The target is the bacterial toxin HicA.

Target sequence: MKGMESRIARIKANPSGVKFIELAKICTFYFGPPRHDSGSHHIYSMPWQGDPRINIQRNNNGMAKFYQVKQVVAALDKLEEMNRD

Starting minibinder: DELEEIEEVIESLVKADALINKVEEEEEDDDDGGAAAAAAAALRAEIIAFFVRLDGRYRRALRSKKVSRLARASARWQFQRLRRFIRRRRSQ

Computed backbone of the complex, before any changes:
């Protein structure tokens, strides 16, 4: 079953309960492969200039950090807005 | 299925973007000998093959009204990266 948009809806509904690997799947799909992948760190370039790169990190329990999930959600919303018309 | 087609196109673009990253790493490597140059040339050939196969699929996928705005945005910017890379291959 596919559904990258369903995955986005889940992380928006519960940003504190997101596994790192799930967040990484979303980021890689929408923003392309990470520019840096150290196993516990992924850094993604954004398609727009001036905005910071997205950094996602895995904690000891395999979870993503809450504030980075929120940053990813904001970046996805911006990407969607850029493609109006 | 149009929705699966756009996701497959995007996954292929992600693979092409990863190859671009590898080419840029190989071209900036201060490696001695022709091994780095041969690896970069092989990767560039793979990237060109991706572009040839994806161009028609990408254009058809973007015509569908069923493709979400987010998927469309992702596909467009990744395809533009691929096109810019192909055009830059003449850099010296």
């Amino acid at each position: 079953m596919k559904g990258m948009e369903s995955r986005i809806a889940r992380i928006k509904a519960n940003p504190s309960g997101v596994k790192f690997i799930e967040l990484a799947k979303i980021c890689t799909f929408y923003f392309g492969p990470p520019r840096h992948d150290s196993g516990s760190h992924h850094i993604y370039s954004m398609p727009w200039q001036g905005d910071p790169r997205i950094n996602i990190q895995r904690n000891n329990n395999g979870m993503a950090k809450f504030y980075q999930v929120k940053q990813v959600v904001a970046a996805l919303d911006k990407l969607e807005e850029m493609n109006r018309d | 299925d149009e929705l699966e087609e756009i996701e497959e196109v995007i996954e292929s673009l992600v693979k092409a973007d990863a190859l671009i990253n590898k080419v840029e790493e190989e071209e900036e490597d201060d490696d001695d000998g022709g091994a780095a140059a041969a690896a970069a040339a092989a990767l560039r050939a793979e990237i060109i093959a991706f572009f040839v196969r994806l161009d028609g699929r990408y254009r058809r996928a973007l015509r569908s009204k069923k493709v979400s705005r987010l998927a469309r945005a992702s596909a467009r910017w990744q395809f533009q990266r691929l096109r810019r890379f192909i055009r830059r291959r003449r850099s010296q």

Every structure and every verdict on binding here comes from prediction, and none has been measured.

The first trial puts glutamine in place of Glu7, in the binder's first helix, and the change is predicted to be tolerated, with no real gain or loss. Both side chains rest against the target's Phe29, so that contact seems not to need the charge. The starting design remains our template, the best so far.

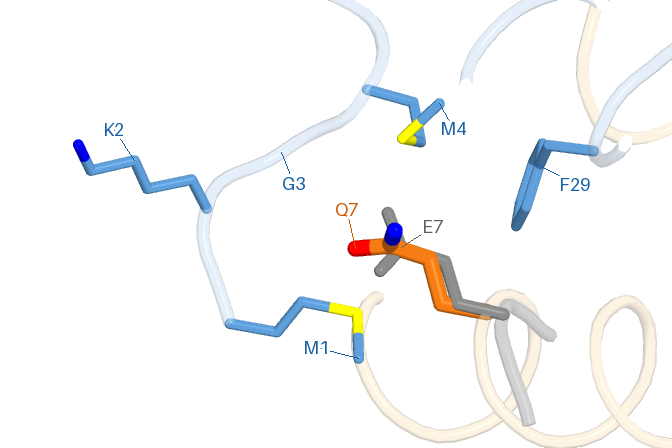
Glutamine in place of Glu7 near the target's Met4 and Phe29, with the old side chain gray, the new one orange and target residues blue. In every panel, a dashed line is a polar contact in that particular model; some don't hold up in repeat predictions, and the text doesn't count them.

Next, in the third helix, we have isoleucine in place of Leu70 and glutamine in place of Ser74. Together they are predicted to be severely damaging. Leu70 ordinarily nestles against the target's Tyr30, Leu79 and Glu80, while Ser74 hydrogen-bonds to the target backbone at Phe29 and Tyr30. The variant cannot be placed reliably. Altered branching or extra length could each spoil a close fit.

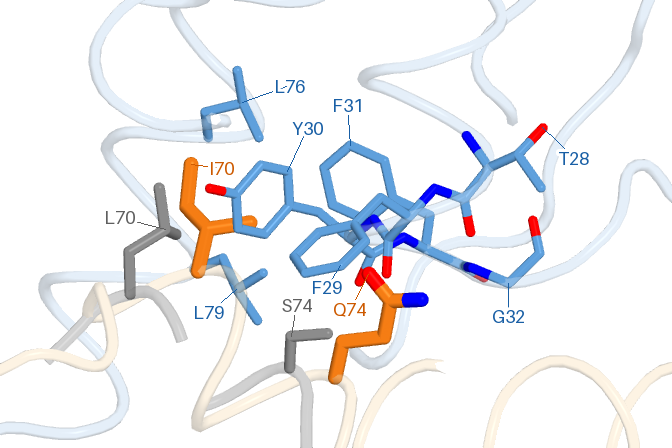
Ile70 and Gln74 laid onto the template's pose, near the target's Phe29, Tyr30 and Leu79.

Asparagine in place of Ala71, with phenylalanine in place of Trp77, is predicted to be advantageous. Ala71 only grazes the target's Tyr30, and asparagine brushes Glu5 and Phe29 as well. Phe77 keeps tryptophan's contacts with the target's Phe31 and Pro47 and adds Met46, although the binder's Ala18 leaves the target's Pro33. The smaller ring may settle better, but we cannot divide the credit. Both changes enter the template.

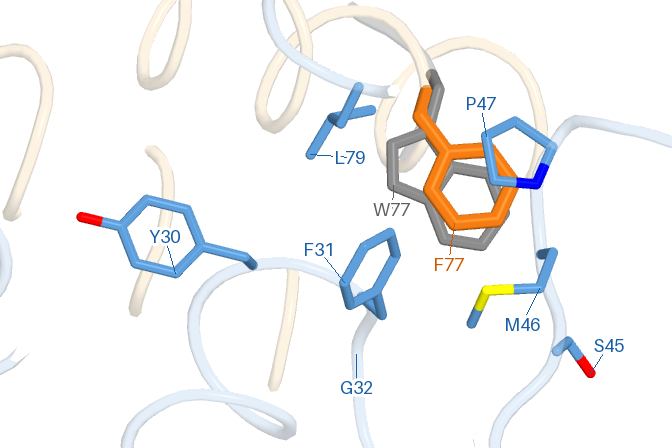
Phenylalanine in place of Trp77, near the target's Phe31, Met46 and Pro47.

Now take proline in place of Arg72 and leucine in place of Ser74. The prediction is heavily damaging, with no dependable binding arrangement. In the template, Arg72 leans on the target's Asn83 and Ser74 bonds to the backbone of its Tyr30. Proline tends to break helices and leucine has no hydroxyl to offer, so either could be responsible.

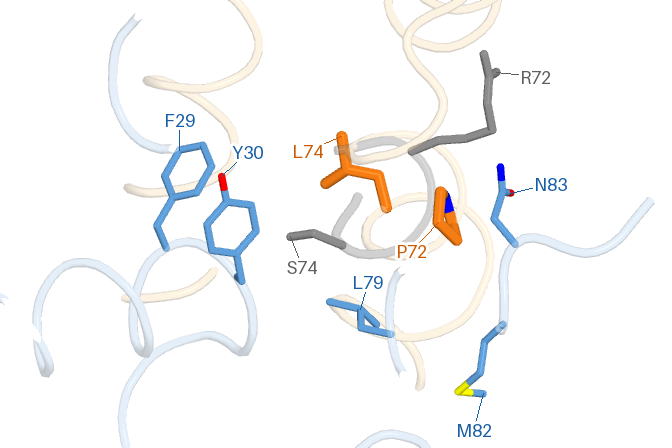
Pro72 and Leu74 laid onto the template's pose, near the target's Tyr30 and Asn83.

Leucine in place of Asp17, alone in the first helix, is predicted to be advantageous. Both residues lie against the target's Pro33, but a hydrocarbon side chain probably suits that nonpolar ring better than a carboxylate, which is costly to shield from water. The binder's Ala18 also regains Pro33, while its Val14 loses touch with the target's Phe29. Leu17 is carried forward.

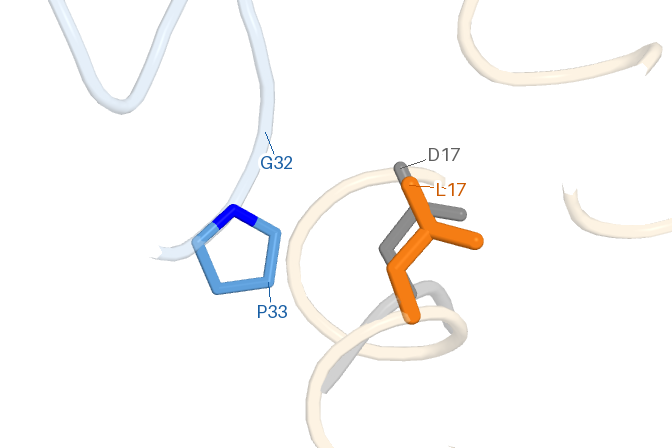
Leucine in place of Asp17, beside the target's Gly32 and Pro33.

With proline in place of Ala45 and histidine in place of Asn71, the design is predicted to tolerate the changes, scarcely shifting. Position 45, in the second helix, has no lasting target contact either way. His71 sits more fully against the target's Glu5, Phe29 and Tyr30, and the binder's Ala73 picks up the target's Asn83. More contact brings no evident gain, and we keep the template.

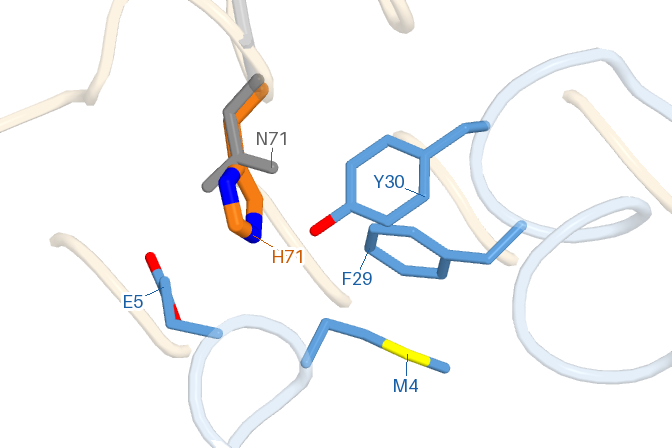
Histidine in place of Asn71, near the target's Glu5, Phe29 and Tyr30.

Valine in place of Ile10, alongside lysine in place of Gln78, is predicted to be very damaging. Ile10 normally covers the target's Phe29, while Gln78 bonds to that residue's backbone and lies along the target's Phe31 and Gly32. The variant finds no convincing placement. Valine may fall short of the ring, or lysine may be a poor substitute for the neutral amide.

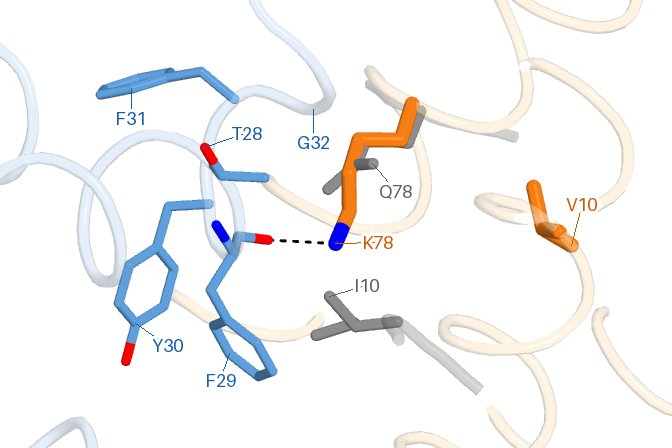
Val10 and Lys78, with the target's Phe29, Phe31 and Gly32.

Histidine in place of Asn71 returns, now with asparagine in place of Gln80, and the pair is predicted to be tolerated without benefit. His71 again fits against the target's Glu5, Phe29 and Tyr30, this time hydrogen-bonding to Glu5. The binder's position 80 makes no consistent contact before or after. Even a new hydrogen bond need not help, and the template stands.

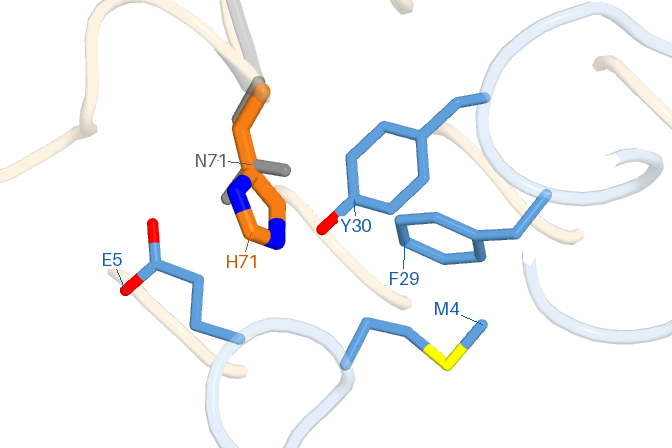
Histidine in place of Asn71, with the target's Met4, Glu5, Phe29 and Tyr30.

Then comes isoleucine in place of Glu26, with tyrosine in place of Phe77, a combination predicted to be advantageous. Position 26, in the first helix, stays clear of the target. Tyr77 retains the ring contacts with the target's Phe31, Met46 and Pro47 and adds a hydrogen bond to the backbone of Ser45, while the binder's Ala73 gains the target's Asn83. The hydroxyl is a plausible explanation, though it is not tested alone. Both changes join the template.

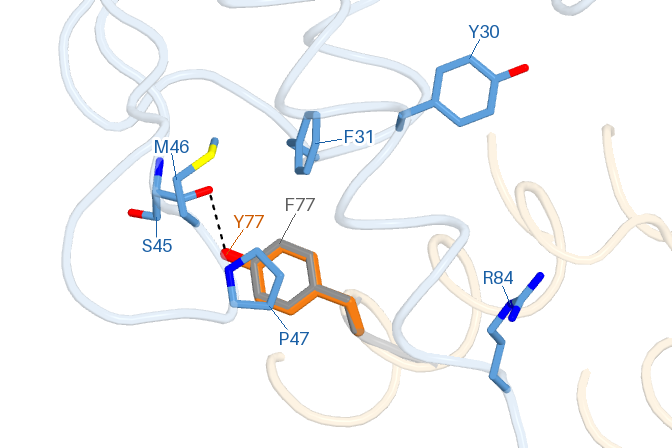
Tyrosine in place of Phe77, near the target's Phe31, Ser45, Met46 and Pro47.

Leucine in place of Arg69 and valine in place of Leu70 are predicted to be strongly damaging. Arg69 rests on the target's Glu80, albeit near the like charge of its Arg84, and Leu70 sits among the target's Tyr30, Leu76, Leu79 and Glu80. No trustworthy complex emerges. Any relief from repulsion may be outweighed by losing arginine beside an acid, or by valine's shorter reach.

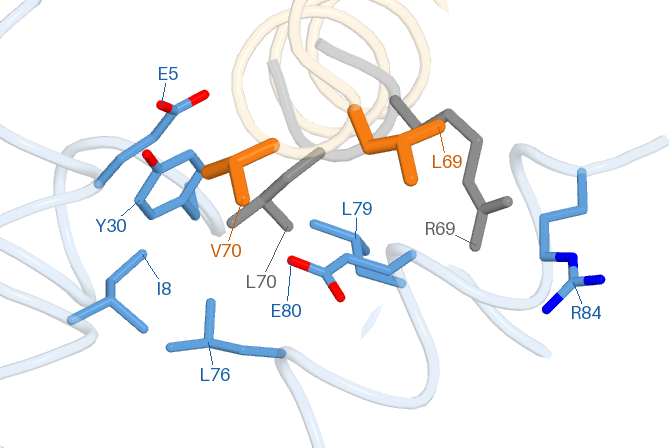
Leu69 and Val70 laid onto the template's pose, near the target's Tyr30, Glu80 and Arg84.

For threonine in place of Glu7 with leucine in place of Ala18, the prediction is severely damaging. Thr7 only skims the target's Phe29, and Leu18 loses alanine's contact with the target's Pro33. The binder's Ile10 and Glu11 leave Phe29, its Glu4 arrives there, and Glu11 moves to the target's Thr28 and Pro33. The first helix seems to have slid out of position.

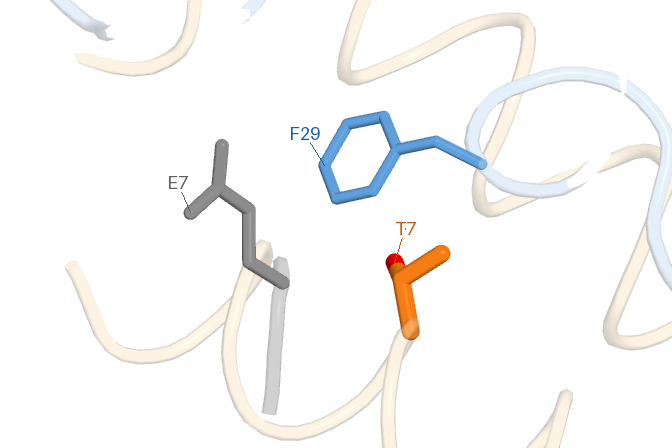
Threonine in place of Glu7 near the target's Phe29, with the old binder laid onto the new pose.

Phenylalanine in place of Leu70, with nothing else changed, is predicted to be highly damaging. Leucine's fit against the target's Tyr30, Leu76, Leu79 and Glu80 gives way to a complex that cannot be modelled with confidence. Both side chains are hydrophobic, so we infer that this site selects for shape.

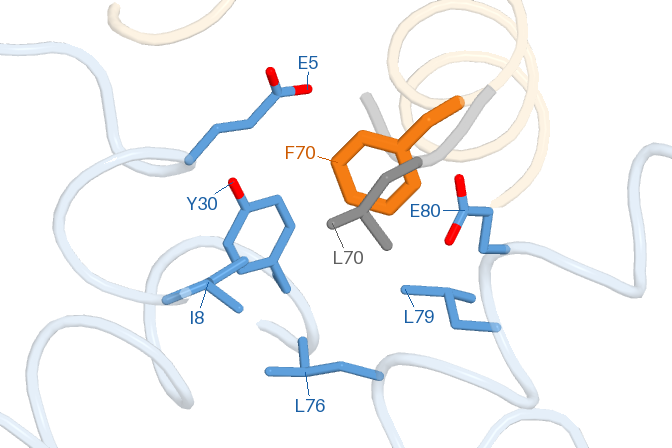
Phe70 laid onto the template's pose, near the target's Tyr30, Leu76, Leu79 and Glu80.

Methionine in place of Leu70, plus serine in place of Ala73, is also predicted to be badly damaging, and the placement is again uncertain. Methionine is flexible but lacks leucine's fork. Serine brings a polar group to where alanine meets the target's Leu79 and Asn83. Either might hurt, though the result fits a preference for leucine at 70.

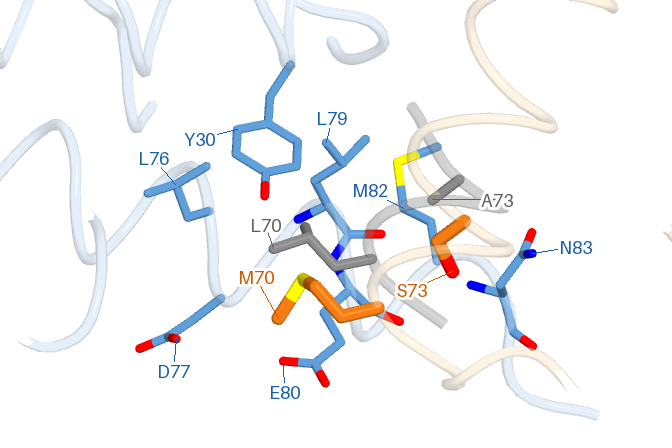
Met70 and Ser73 laid onto the template's pose, near the target's Tyr30, Leu79 and Asn83.

Serine in place of Asp1 is predicted to be tolerated, making essentially no difference. Neither residue at this end of the binder engages the target steadily, and the template is unchanged.

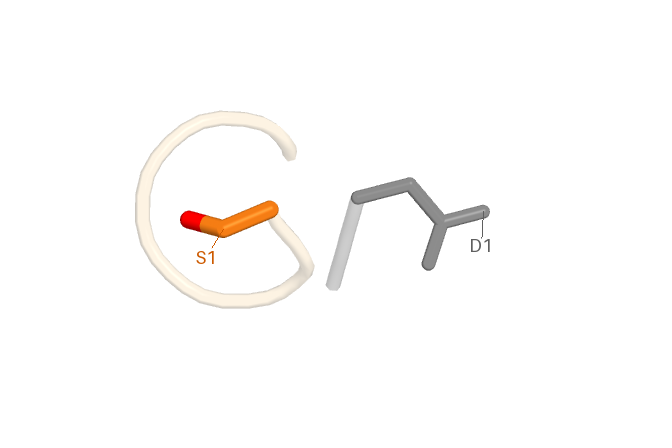
Serine in place of Asp1, with no target residue close enough to draw.

Put phenylalanine in place of Ile10 and histidine in place of Tyr77, and the predicted effect is deeply damaging. With no credible pose, we cannot follow what becomes of Ile10's contact with the target's Phe29, or Tyr77's with its Phe31, Ser45, Met46 and Pro47. Phenylalanine may crowd the first site, while histidine may be too small and polar for the second.

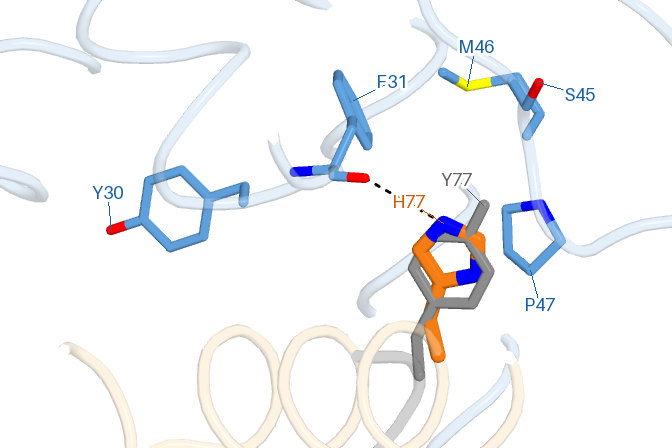
Histidine in place of Tyr77, near the target's Phe31, Ser45, Met46 and Pro47.

Isoleucine in place of Asn21, with tyrosine in place of Ala73, is predicted to be damaging, though less drastically. Position 21, in the first helix, trades a hydrogen bond to the backbone of the target's Pro34 for contact with Pro33. Tyr73 keeps the target's Leu79 and Asn83 and reaches Pro47. But the binder's Leu70 loses the target's Leu76, and its Gln78 loses the target's Phe31 and Gly32, suggesting that the large ring nudges the third helix aside.

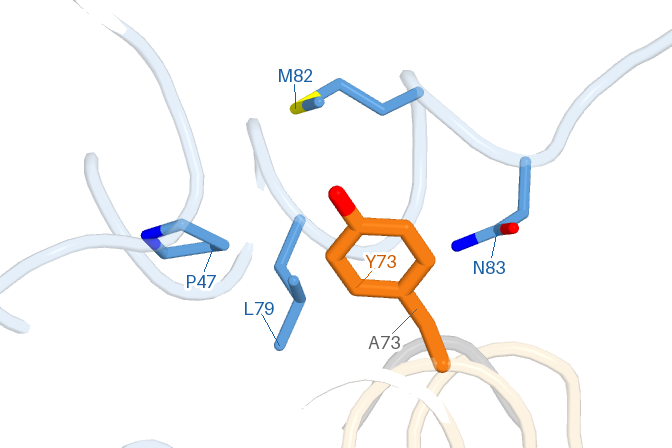
Tyrosine in place of Ala73, near the target's Pro47, Leu79 and Asn83.

Valine in place of Glu7 and leucine in place of Val14 are together predicted to be very damaging. Val7 still meets the target's Phe29, but position 14 switches from the target's Thr28 to Pro33. The binder's Glu11, Ala18 and Asn21 lose their respective partners, Phe29, Pro33 and Pro34. Added bulk at 14 may displace the helix, although valine at 7 could contribute.

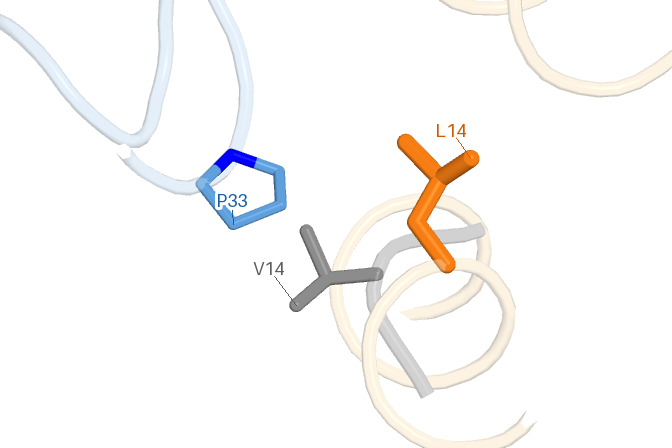
Leucine in place of Val14 near the target's Pro33, with the old binder laid onto the new pose.

Alanine in place of Glu11, with asparagine in place of Ser74, is predicted to be sharply damaging. Ala11 hardly reaches the target's Phe29. Asn74 keeps the bond to Phe29's backbone but loses the one to Tyr30's, which the binder's Gln78 takes up. The binder's Val14, Asn21 and Leu70 lose the target's Thr28, Pro34 and Leu76, respectively. Both helices seem disturbed, and we cannot say which change matters more.

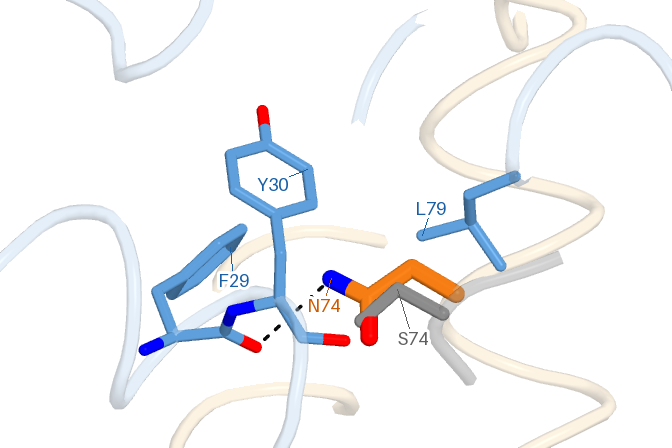
Asparagine in place of Ser74, near the target's Phe29, Tyr30 and Leu79.

The best design overall carries Leu17, Ile26, Asn71 and Tyr77. It is predicted to bind far better than the starting design, with a confidently modelled interface.

Final sequence: DELEEIEEVIESLVKALALINKVEEIEEDDDDGGAAAAAAAALRAEIIAFFVRLDGRYRRALRSKKVSRLNRASARYQFQRLRRFIRRRRSQ

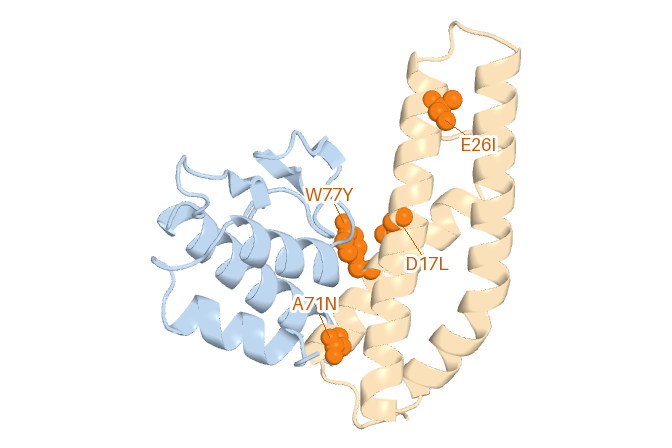
The final complex, with the target pale blue, the binder pale orange and side chains that differ from the start as orange spheres.

So what does HicA want? The predictions favor two helices fitted closely around its stretch from Thr28 to Pro34. In the binder's first helix, positions 7, 10 and 11 cover the target's Phe29, with glutamate or glutamine at 7, isoleucine at 10 and a long side chain at 11. Val14 meets the target's Thr28, nonpolar Leu17 and small Ala18 meet its Pro33, and Asn21 bonds to its backbone.

In the third helix, they favor leucine at 70, small residues at 73 and 74, and an aromatic ring at 77, with tyrosine in the best design. Ser74, Tyr77 and Gln78 all supply hydrogen bonds to the target's backbone, while position 71 accepts asparagine or histidine.

They argue against reshaping Leu70, enlarging the binder's small contact residues, giving up those backbone bonds or putting proline in the third helix. Most of these warnings rest on paired changes. The firmest lessons, from changes made alone, are to keep leucine over phenylalanine at 70 and to offer the target's Pro33 leucine rather than aspartate at 17.